Mutations in a nanobody designed against a Morganella morganii ASCH domain-containing protein

The target was an ASCH domain-containing protein from Morganella morganii, with the sequence: MKDRIKFSDEMLDAVIDGRKTQTRRLIEPQPSAGTEVSVVNKTFPYKLTDGTIPFADKDGCEKGMLKVISVHIHSIHDISTADAIAEGFDKKSPRHSFMQEWINIYGAHNWIENPWVWVIEFKQIQEG

The starting nanobody binder, numbered sequentially along its chain, was: EVQLVESGGGLVQAGGSLRLSCVASGITLAGSILAWYRQPPGNERDWVATIQPGYTDYADSVKGRFTVSRDNAKNTLYLQMNSLEPEDTATYYCWDSTEKIWGQGTLVTVSS

Predicted structure:
């Protein structure tokens, strides 16, 4: 179980600024055709405590806490414009920018295969 | 040597059509993610369209007017541009995900 969600420097800034409220993470291993959603959901890799999890930079240095609002499963090509904006990409070409970042992380071959992903919807927990 | 060579640009009147080609050598385009970008004079390079097997996507400004396609036998990417507007004036570039390379560009000028 992973005890924190790591972000790249740019995406970390987007989380802190409130621009990023979703993150997509590759499901590993990819589910076989016909696998029940309830079975796939048991493979969710993040440890939530009362629906919360720390977030961190790429080196694992904690920067704050997230309240996880929802987790669901998508194929990667189903990303909408609104989803791409929620991922922290600008409005001009947000789906394309998301694709480019995905390719940087997982490679073009991964994007081509249209894999299943966790869609984690969250908001940053602010202390007053 | 890996190259992408764009062609088909030129002067066209508003409302007209052009078909751009991007021929690859030294790499095979089949199965790759391919894209068209454009750079208007004095501006940054903007994304236009993307194609891969089973997936196409377009910038909102060109959707419905432009069609991206490929011919794997000719190792060529195409951009069919219809209902051209002066705002479409730009140098058009193709891009390939395998080598992450650009072509030299082809100029499209749309007159009013």
């Amino acid at each position: 179980m992973k005890d924190r969600i790591k972000f790249s420097d740019e995406m970390l800034d987007a989380v802190i600024d409130g621009r990023k409220t979703q993150t997509r993470r590759l499901i590993e291993p990819q589910p076989s055709a016909g696998t029940e959603v309830s079975v796939v959901n048991k493979t969710f890799p993040y440890k939530l405590t009362d629906g919360t999890i720390p977030f961190a930079d790429k080196d694992g240095c904690e920067k704050g806490m997230l309240k996880v609002i929802s987790v669901h499963i998508h194929s990667i090509h189903d990303i909408s414009t609104a989803d791409a904006i929620a991922e922290g990409f600008d409005k001009k070409s947000p789906r394309h920018s998301f694709m480019q970042e995905w390719i940087n992380i997982y490679g073009a071959h991964n994007w081509i295969e249209n894999p299943w992903v966790w869609v984690i919807e969250f908001k940053q927990i602010q202390e007053g | 040597e890996v190259q992408l060579v764009e062609s088909g640009g030129g002067l066209v009147q508003a409302g007209g059509s052009l078909r751009l080609s991007c021929v690859a050598s030294g790499i095979t385009l089949a199965g790759s993610i391919l894209a068209w970008y454009r750079q208007p004079p004095g501006n940054e390079r903007d994304w236009v369209a993307t194609i891969q097997p089973g997936y196409t996507d377009y910038a909102d400004s060109v959707k419905g007017r432009f069609t991206v396609s490929r011919d794997n036998a000719k190792n060529t990417l195409y951009l069919q541009m219809n209902s051209l507007e002066p705002e479409d004036t730009a140098t058009y570039y193709c891009w390939d995900s395998t080598e992450k390379i650009w072509g030299q560009g082809t100029l499209v000028t749309v007159s009013s």

All structures and binding effects described here were computed, and none was measured.

The first mutant was I33W+T50V+Y55R. In the starting binder, I33 of CDR1 lay against target M99, I103, A108, W111 and I112. In CDR2, T50 hydrogen-bonded to target H96 and touched M99, while Y55 rested on target H77. The mutant was predicted to bind far less avidly than the starting design, which remained the working design. It could not be placed reliably on the target, so no contacts explained the loss, although tryptophan may have crowded a hydrophobic patch that isoleucine already filled.

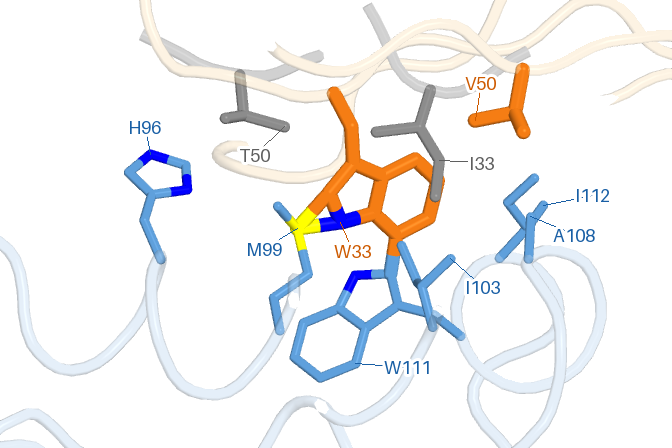
I33W and T50V with target H96, M99, I103, A108, W111 and I112; old side chains are gray, new ones orange and target residues blue. Throughout, dashed lines are the polar contacts of just the one model drawn; the text goes by what most predictions agree on, which may be fewer bonds.

In Q52Y+S97Y, the CDR2 glutamine had hydrogen-bonded to target W111 and the I112 backbone, and the CDR3 serine had only grazed target A108. This variant was modelled as a stronger binder and became the working design. Y52 lay against target H77, M99 and W111 and kept the W111 hydrogen bond, while Y97 covered target M99, Q100 and I103 and hydrogen-bonded to Q100. Together the rings probably buried enough surface to outweigh two losses, the salt bridge from binder D46 to target K92 and the hydrogen bond from binder T50 to target H96.

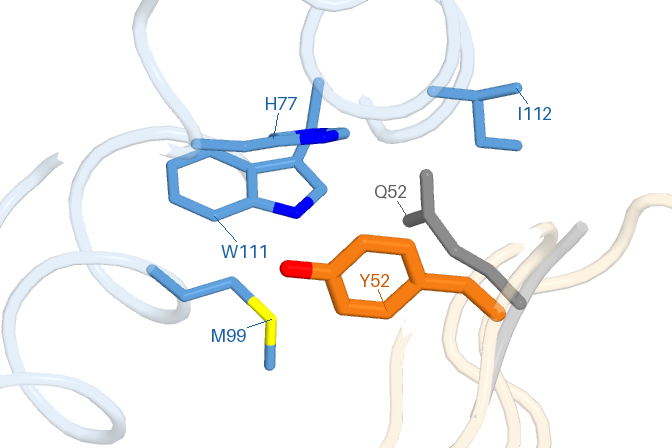
Q52Y beside target H77, M99, W111 and I112.

I33L altered only the CDR1 residue seated among target M99, I103, A108, W111 and I112. Relative to the working design, predicted binding deteriorated, and isoleucine was retained. Leucine no longer reached target M99 or A108, and binder Y97 lost its hydrogen bond to target Q100. The two side chains are equal in size, so their different branching was the likely cause.

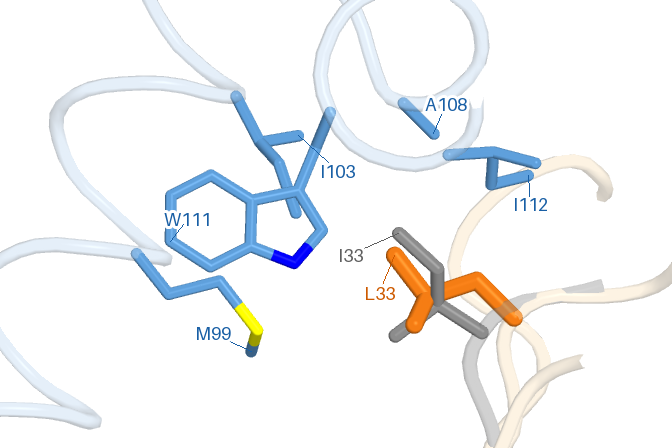
I33L among target M99, I103, A108, W111 and I112.

T98S removed a methyl group from a CDR3 residue in light contact with target A108, H109 and I112. The calculations suggested essentially unchanged binding, and the mutation was not adopted. Serine still brushed target A108 and I112, implying that the threonine methyl contributed little.

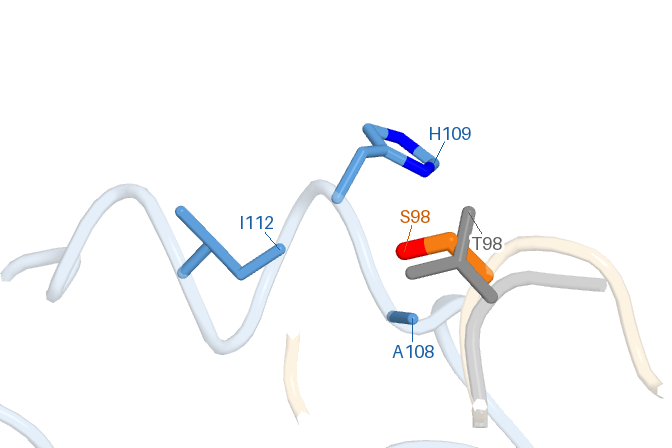
T98S near target A108, H109 and I112.

I33N+Y52Q+T98V changed the isoleucine on the target's hydrophobic patch, the tyrosine against target H77, M99 and W111, and the threonine near target H109. The combination was predicted to disfavor binding strongly and was discarded. No dependable model of the complex emerged. Burying a polar asparagine among nonpolar groups would plausibly be costly, but that mutation was not tested alone.

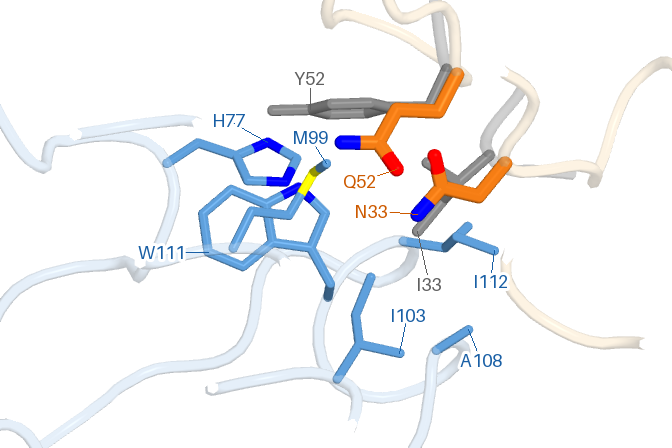
I33N and Y52Q with target H77, M99, I103, A108, W111 and I112.

Y52H+D57Q replaced two CDR2 residues, the tyrosine contacting target H77, M99 and W111 and the aspartate forming a salt bridge with target R95. Computed binding dropped sharply, and neither mutation was kept. H52 retained only its contact and hydrogen bond with target W111, Q57 touched target R95 without pairing charges, and binder I33 lost target M99. The smaller ring and the missing charge may both have contributed.

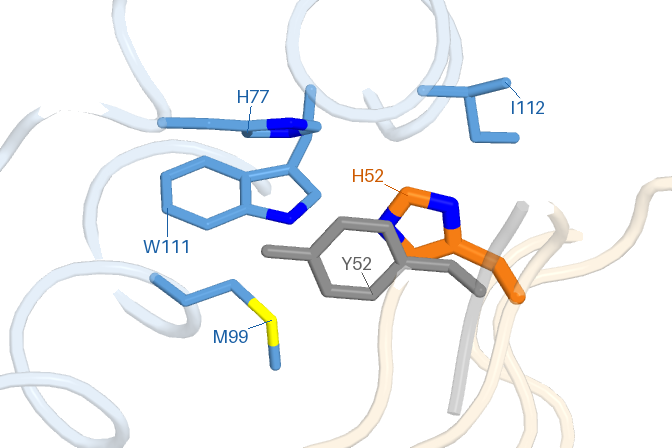
Y52H beside target H77, M99, W111 and I112.

S32D+Y52P+D57N changed the same two CDR2 residues along with S32, which skimmed target I112 from CDR1. The mutant was expected to bind far less avidly than the working design and was set aside. Its position on the target was uncertain. In general, proline restricts a backbone and asparagine cannot form a salt bridge, so either could have been harmful.

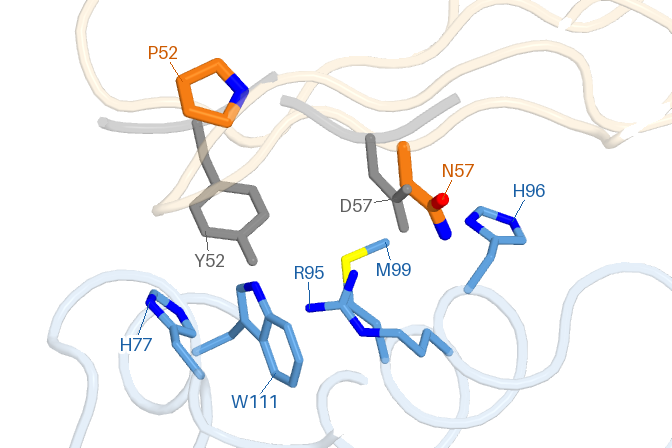
Y52P and D57N with target H77, R95, H96, M99 and W111.

D57N+T98Y neutralized the partner of target R95 and enlarged the residue bordering target A108, H109 and I112. This variant was modelled as a much weaker binder and was not carried forward. Without a trustworthy arrangement of the two chains, the loss of charge could not be distinguished from possible crowding by tyrosine.

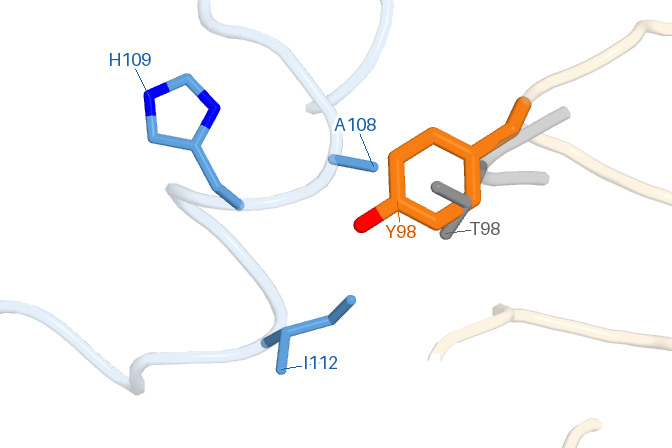
T98Y near target A108, H109 and I112.

G31S+T50F replaced a CDR1 glycine at the edge of target I112 and the threonine resting on target M99. Predicted binding deteriorated greatly, leaving the working design as it was. The complex was too uncertain to show new contacts, though phenylalanine may have been too large for the space at binder position 50.

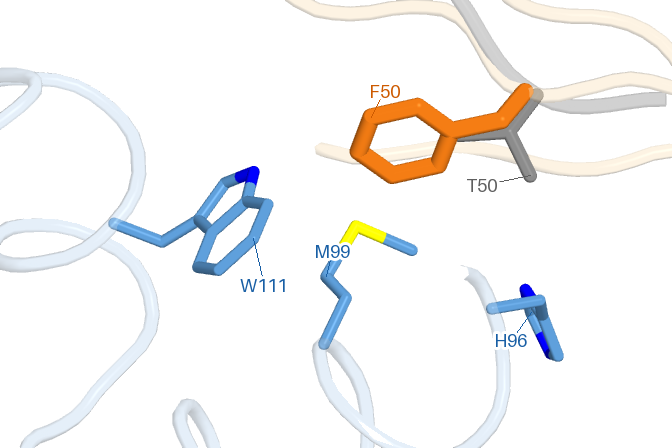
T50F with target H96, M99 and W111.

G31N+Y52Q+Y97S changed that glycine again and restored the starting residues at both introduced tyrosines, which between them touched target H77, M99, Q100, I103 and W111. The calculations suggested poorer binding, and the mutant was dropped. N31 remained peripheral, Q52 engaged only target I112, and S97 scarcely reached target A108. The salt bridge from binder D46 to target K92 returned, but apparently did not make up for the lost aromatic contacts.

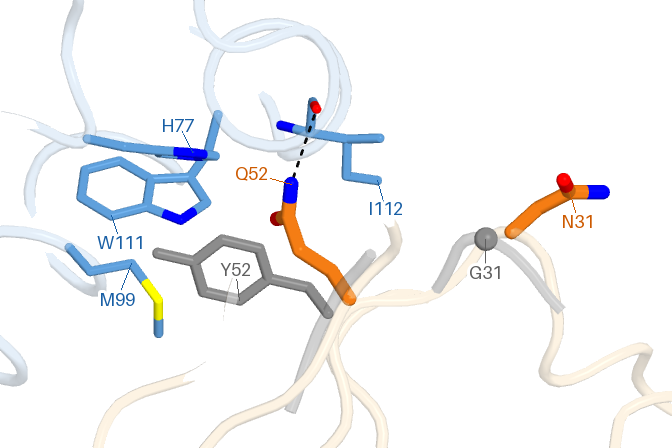
Y52Q and G31N with target H77, M99, W111 and I112.

T98V, now on its own, exchanged a hydroxyl for a methyl in the residue lightly touching target A108, H109 and I112. The mutation was predicted to favor binding and entered the working design. Valine kept the same light contacts, and binder Y52 lost its hydrogen bond to target W111, so the contacts did not explain the gain. A small, fully nonpolar side chain may have suited this edge of the site.

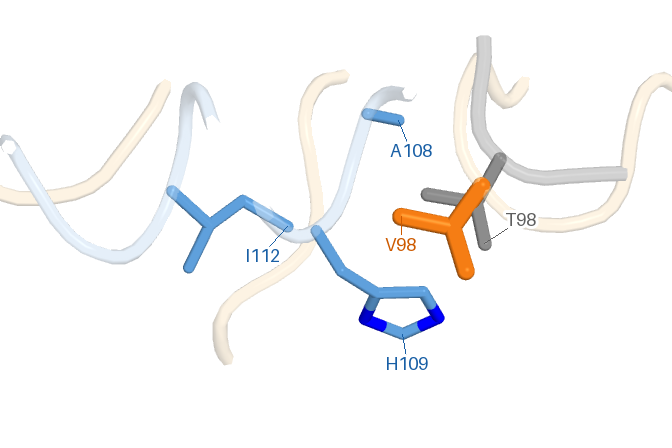
T98V near target A108, H109 and I112.

G31N+S32T enlarged two adjacent CDR1 residues, each in marginal contact with target I112. Computed binding stayed about level, and the working design was unchanged. Both new side chains still only grazed that residue, suggesting room for modest polar substitutions but little to gain from them.

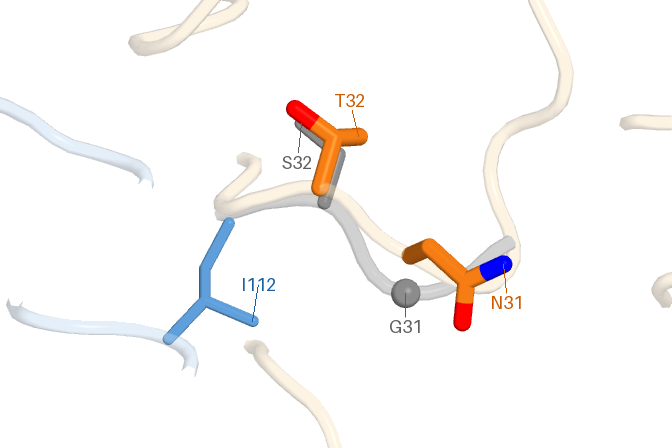
G31N and S32T beside target I112.

I33L was then made in the V98 background, where isoleucine touched target M99, A108, W111 and I112. The mutant was expected to bind less avidly than the working design and was not kept. Leucine missed target A108, binder Y52 lost its packing against target M99 and W111, and binder Y97 lost its hydrogen bond to target Q100. Leucine thus appeared to unsettle the two tyrosines sharing its patch.

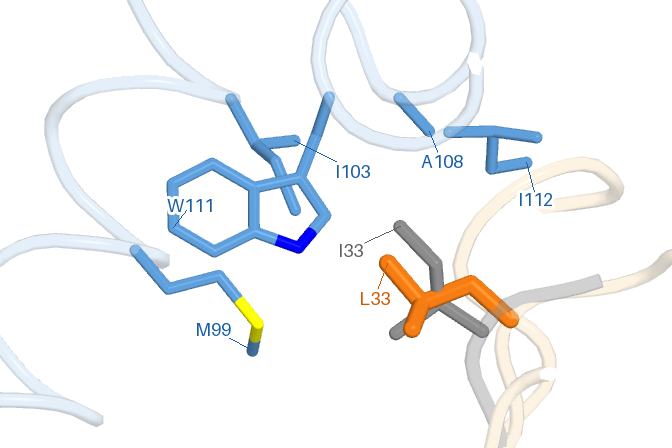
I33L with target M99, I103, A108, W111 and I112.

T50I+D57S altered the CDR2 residues that respectively touched target M99 and paired with target R95. This variant was modelled as a far weaker binder and was rejected. I50 still met target M99, but S57 made no lasting contact, and binder I33 and Y52 both lost M99. Binder Y55 traded target H77 for packing and a hydrogen bond with R95, and Y52 regained its bond to target W111. These gains apparently could not replace the salt bridge and the packing around target M99.

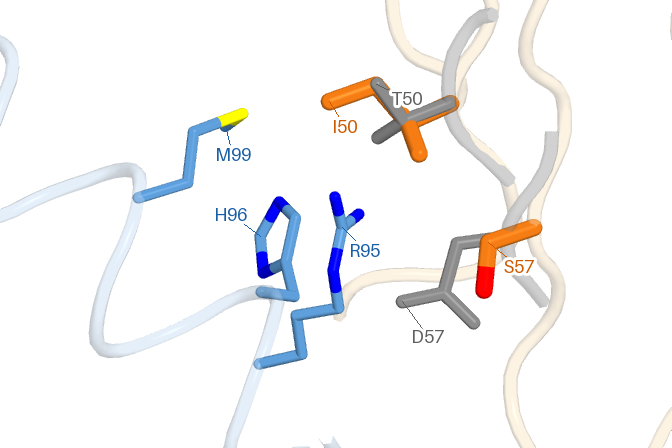
T50I and D57S with target R95, H96 and M99.

G31K+I33L+T56I changed the glycine near target I112, the isoleucine on the hydrophobic patch, and a CDR2 threonine with no consistent target contact. Predicted binding deteriorated, and none of the mutations was retained. K31 stayed peripheral and I56 unengaged, while L33 held only target W111 and I112. Binder Y52 and Y97 lost packing against target M99 and Q100, respectively, and binder K63 approached the similarly charged target R95. Looser packing and charge repulsion were both plausible causes.

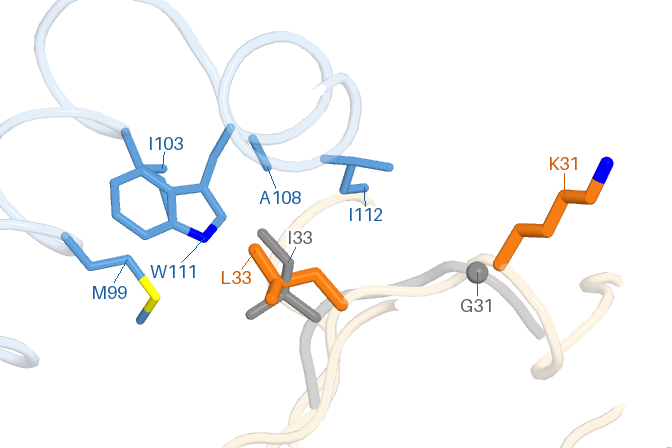
I33L and G31K with target M99, I103, A108, W111 and I112.

I33L+Y52T+E99N replaced the isoleucine touching target M99, A108, W111 and I112, the tyrosine touching target H77, M99 and W111, and binder E99, a CDR3 residue without a stable target partner. The calculations suggested better binding, and this mutant became the working design. L33 contacted target M99, I103, W111 and I112, T52 just brushed target H77 and I112, and binder N99 remained unengaged. Binder Y55 and D57 gained packing against target W111 and R95, respectively, while framework Y37 lost its hydrogen bond to target Q100. Because leucine had been unfavorable alongside Y52, the smaller threonine may have given it room, although removal of the glutamate charge could also have mattered.

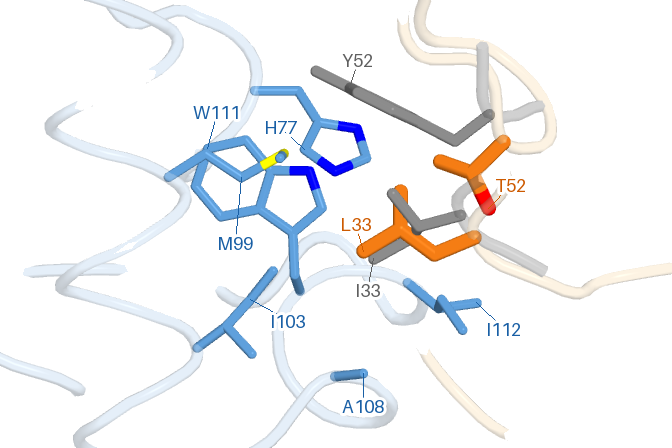
I33L and Y52T with target H77, M99, I103, A108, W111 and I112.

A30S added a hydroxyl to a CDR1 residue that made no persistent contact with the target. Its predicted influence on binding was roughly neutral, and alanine was kept. Serine likewise found no partner, probably because the position lay outside the interface.

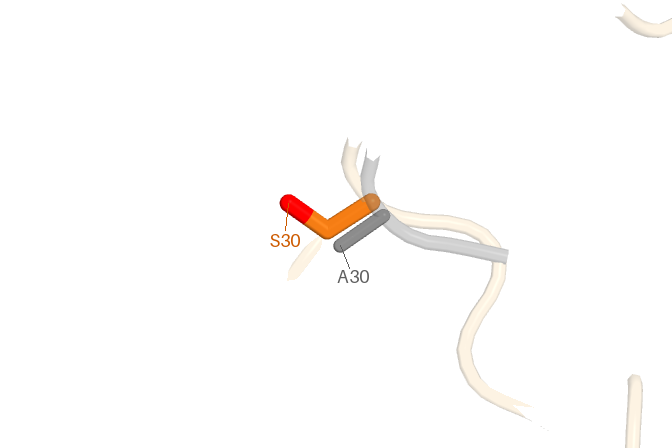
A30S, with no target residue close enough to be drawn.

T52A shortened the CDR2 residue lightly touching target H77 and I112. Computed binding stayed approximately level, and threonine was retained. Alanine grazed only target I112. Binder Y37 gained a hydrogen bond to target H96, while binder D57 lost its packing against target R95 and binder K63 moved near that arginine. These shifts may have offset one another, and the threonine itself seemed to contribute little.

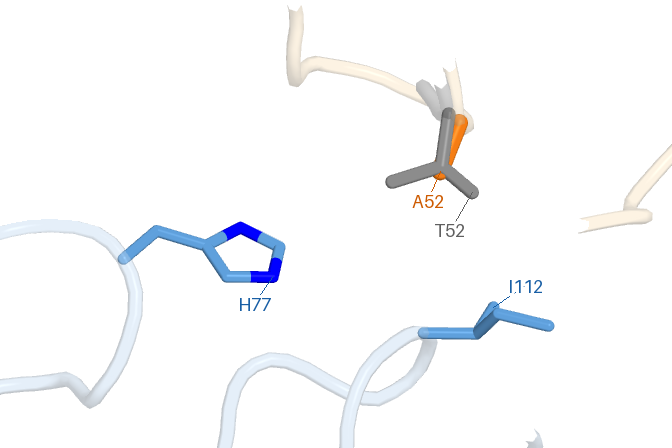
T52A near target H77 and I112.

The best design overall carried I33L+Q52T+S97Y+T98V+E99N and was predicted to bind far better than the starting nanobody, with a confidently modelled interface. Its sequence was: EVQLVESGGGLVQAGGSLRLSCVASGITLAGSLLAWYRQPPGNERDWVATITPGYTDYADSVKGRFTVSRDNAKNTLYLQMNSLEPEDTATYYCWDYVNKIWGQGTLVTVSS

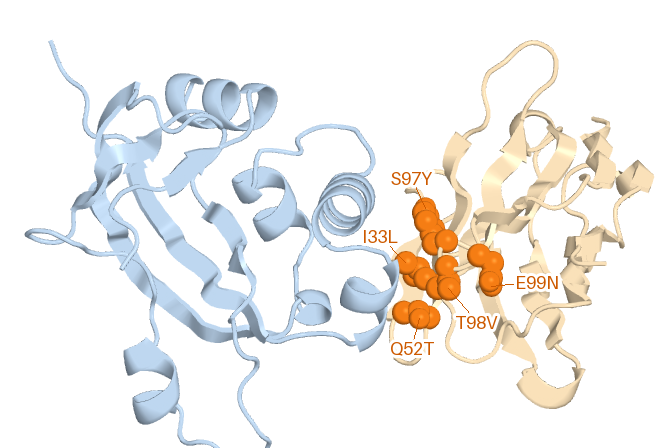
The whole final complex, with the target pale blue, the binder pale orange and side chains that differ from the start shown as orange spheres.

Taken together, the predictions favored a binder that covered the target's helical patch of M99, I103, W111 and I112 with closely fitted nonpolar groups. Binder position 33 suited a branched aliphatic residue, chosen together with position 52: isoleucine was preferred beside tyrosine, whereas leucine fared well in designs with threonine or alanine there. The favored designs also had a tyrosine at 97, spanning target M99, Q100 and I103 and hydrogen-bonding to Q100, and a small nonpolar residue at 98 beside target H109. Valine there was the only gain traced to a single mutation. Around this core, they kept aromatic Y55 against target H77 and W111, framework W47 against target S93 and H96, compact T50 on target M99, and acidic D57 paired with target R95.

The predictions disfavored removing the charge at binder position 57, putting a more hydrophobic or larger residue at 50, and placing tryptophan or asparagine at 33. Every such mutant was computed to bind far worse, although each carried other mutations as well. Modest polar substitutions at binder positions 30 to 32 offered no predicted advantage.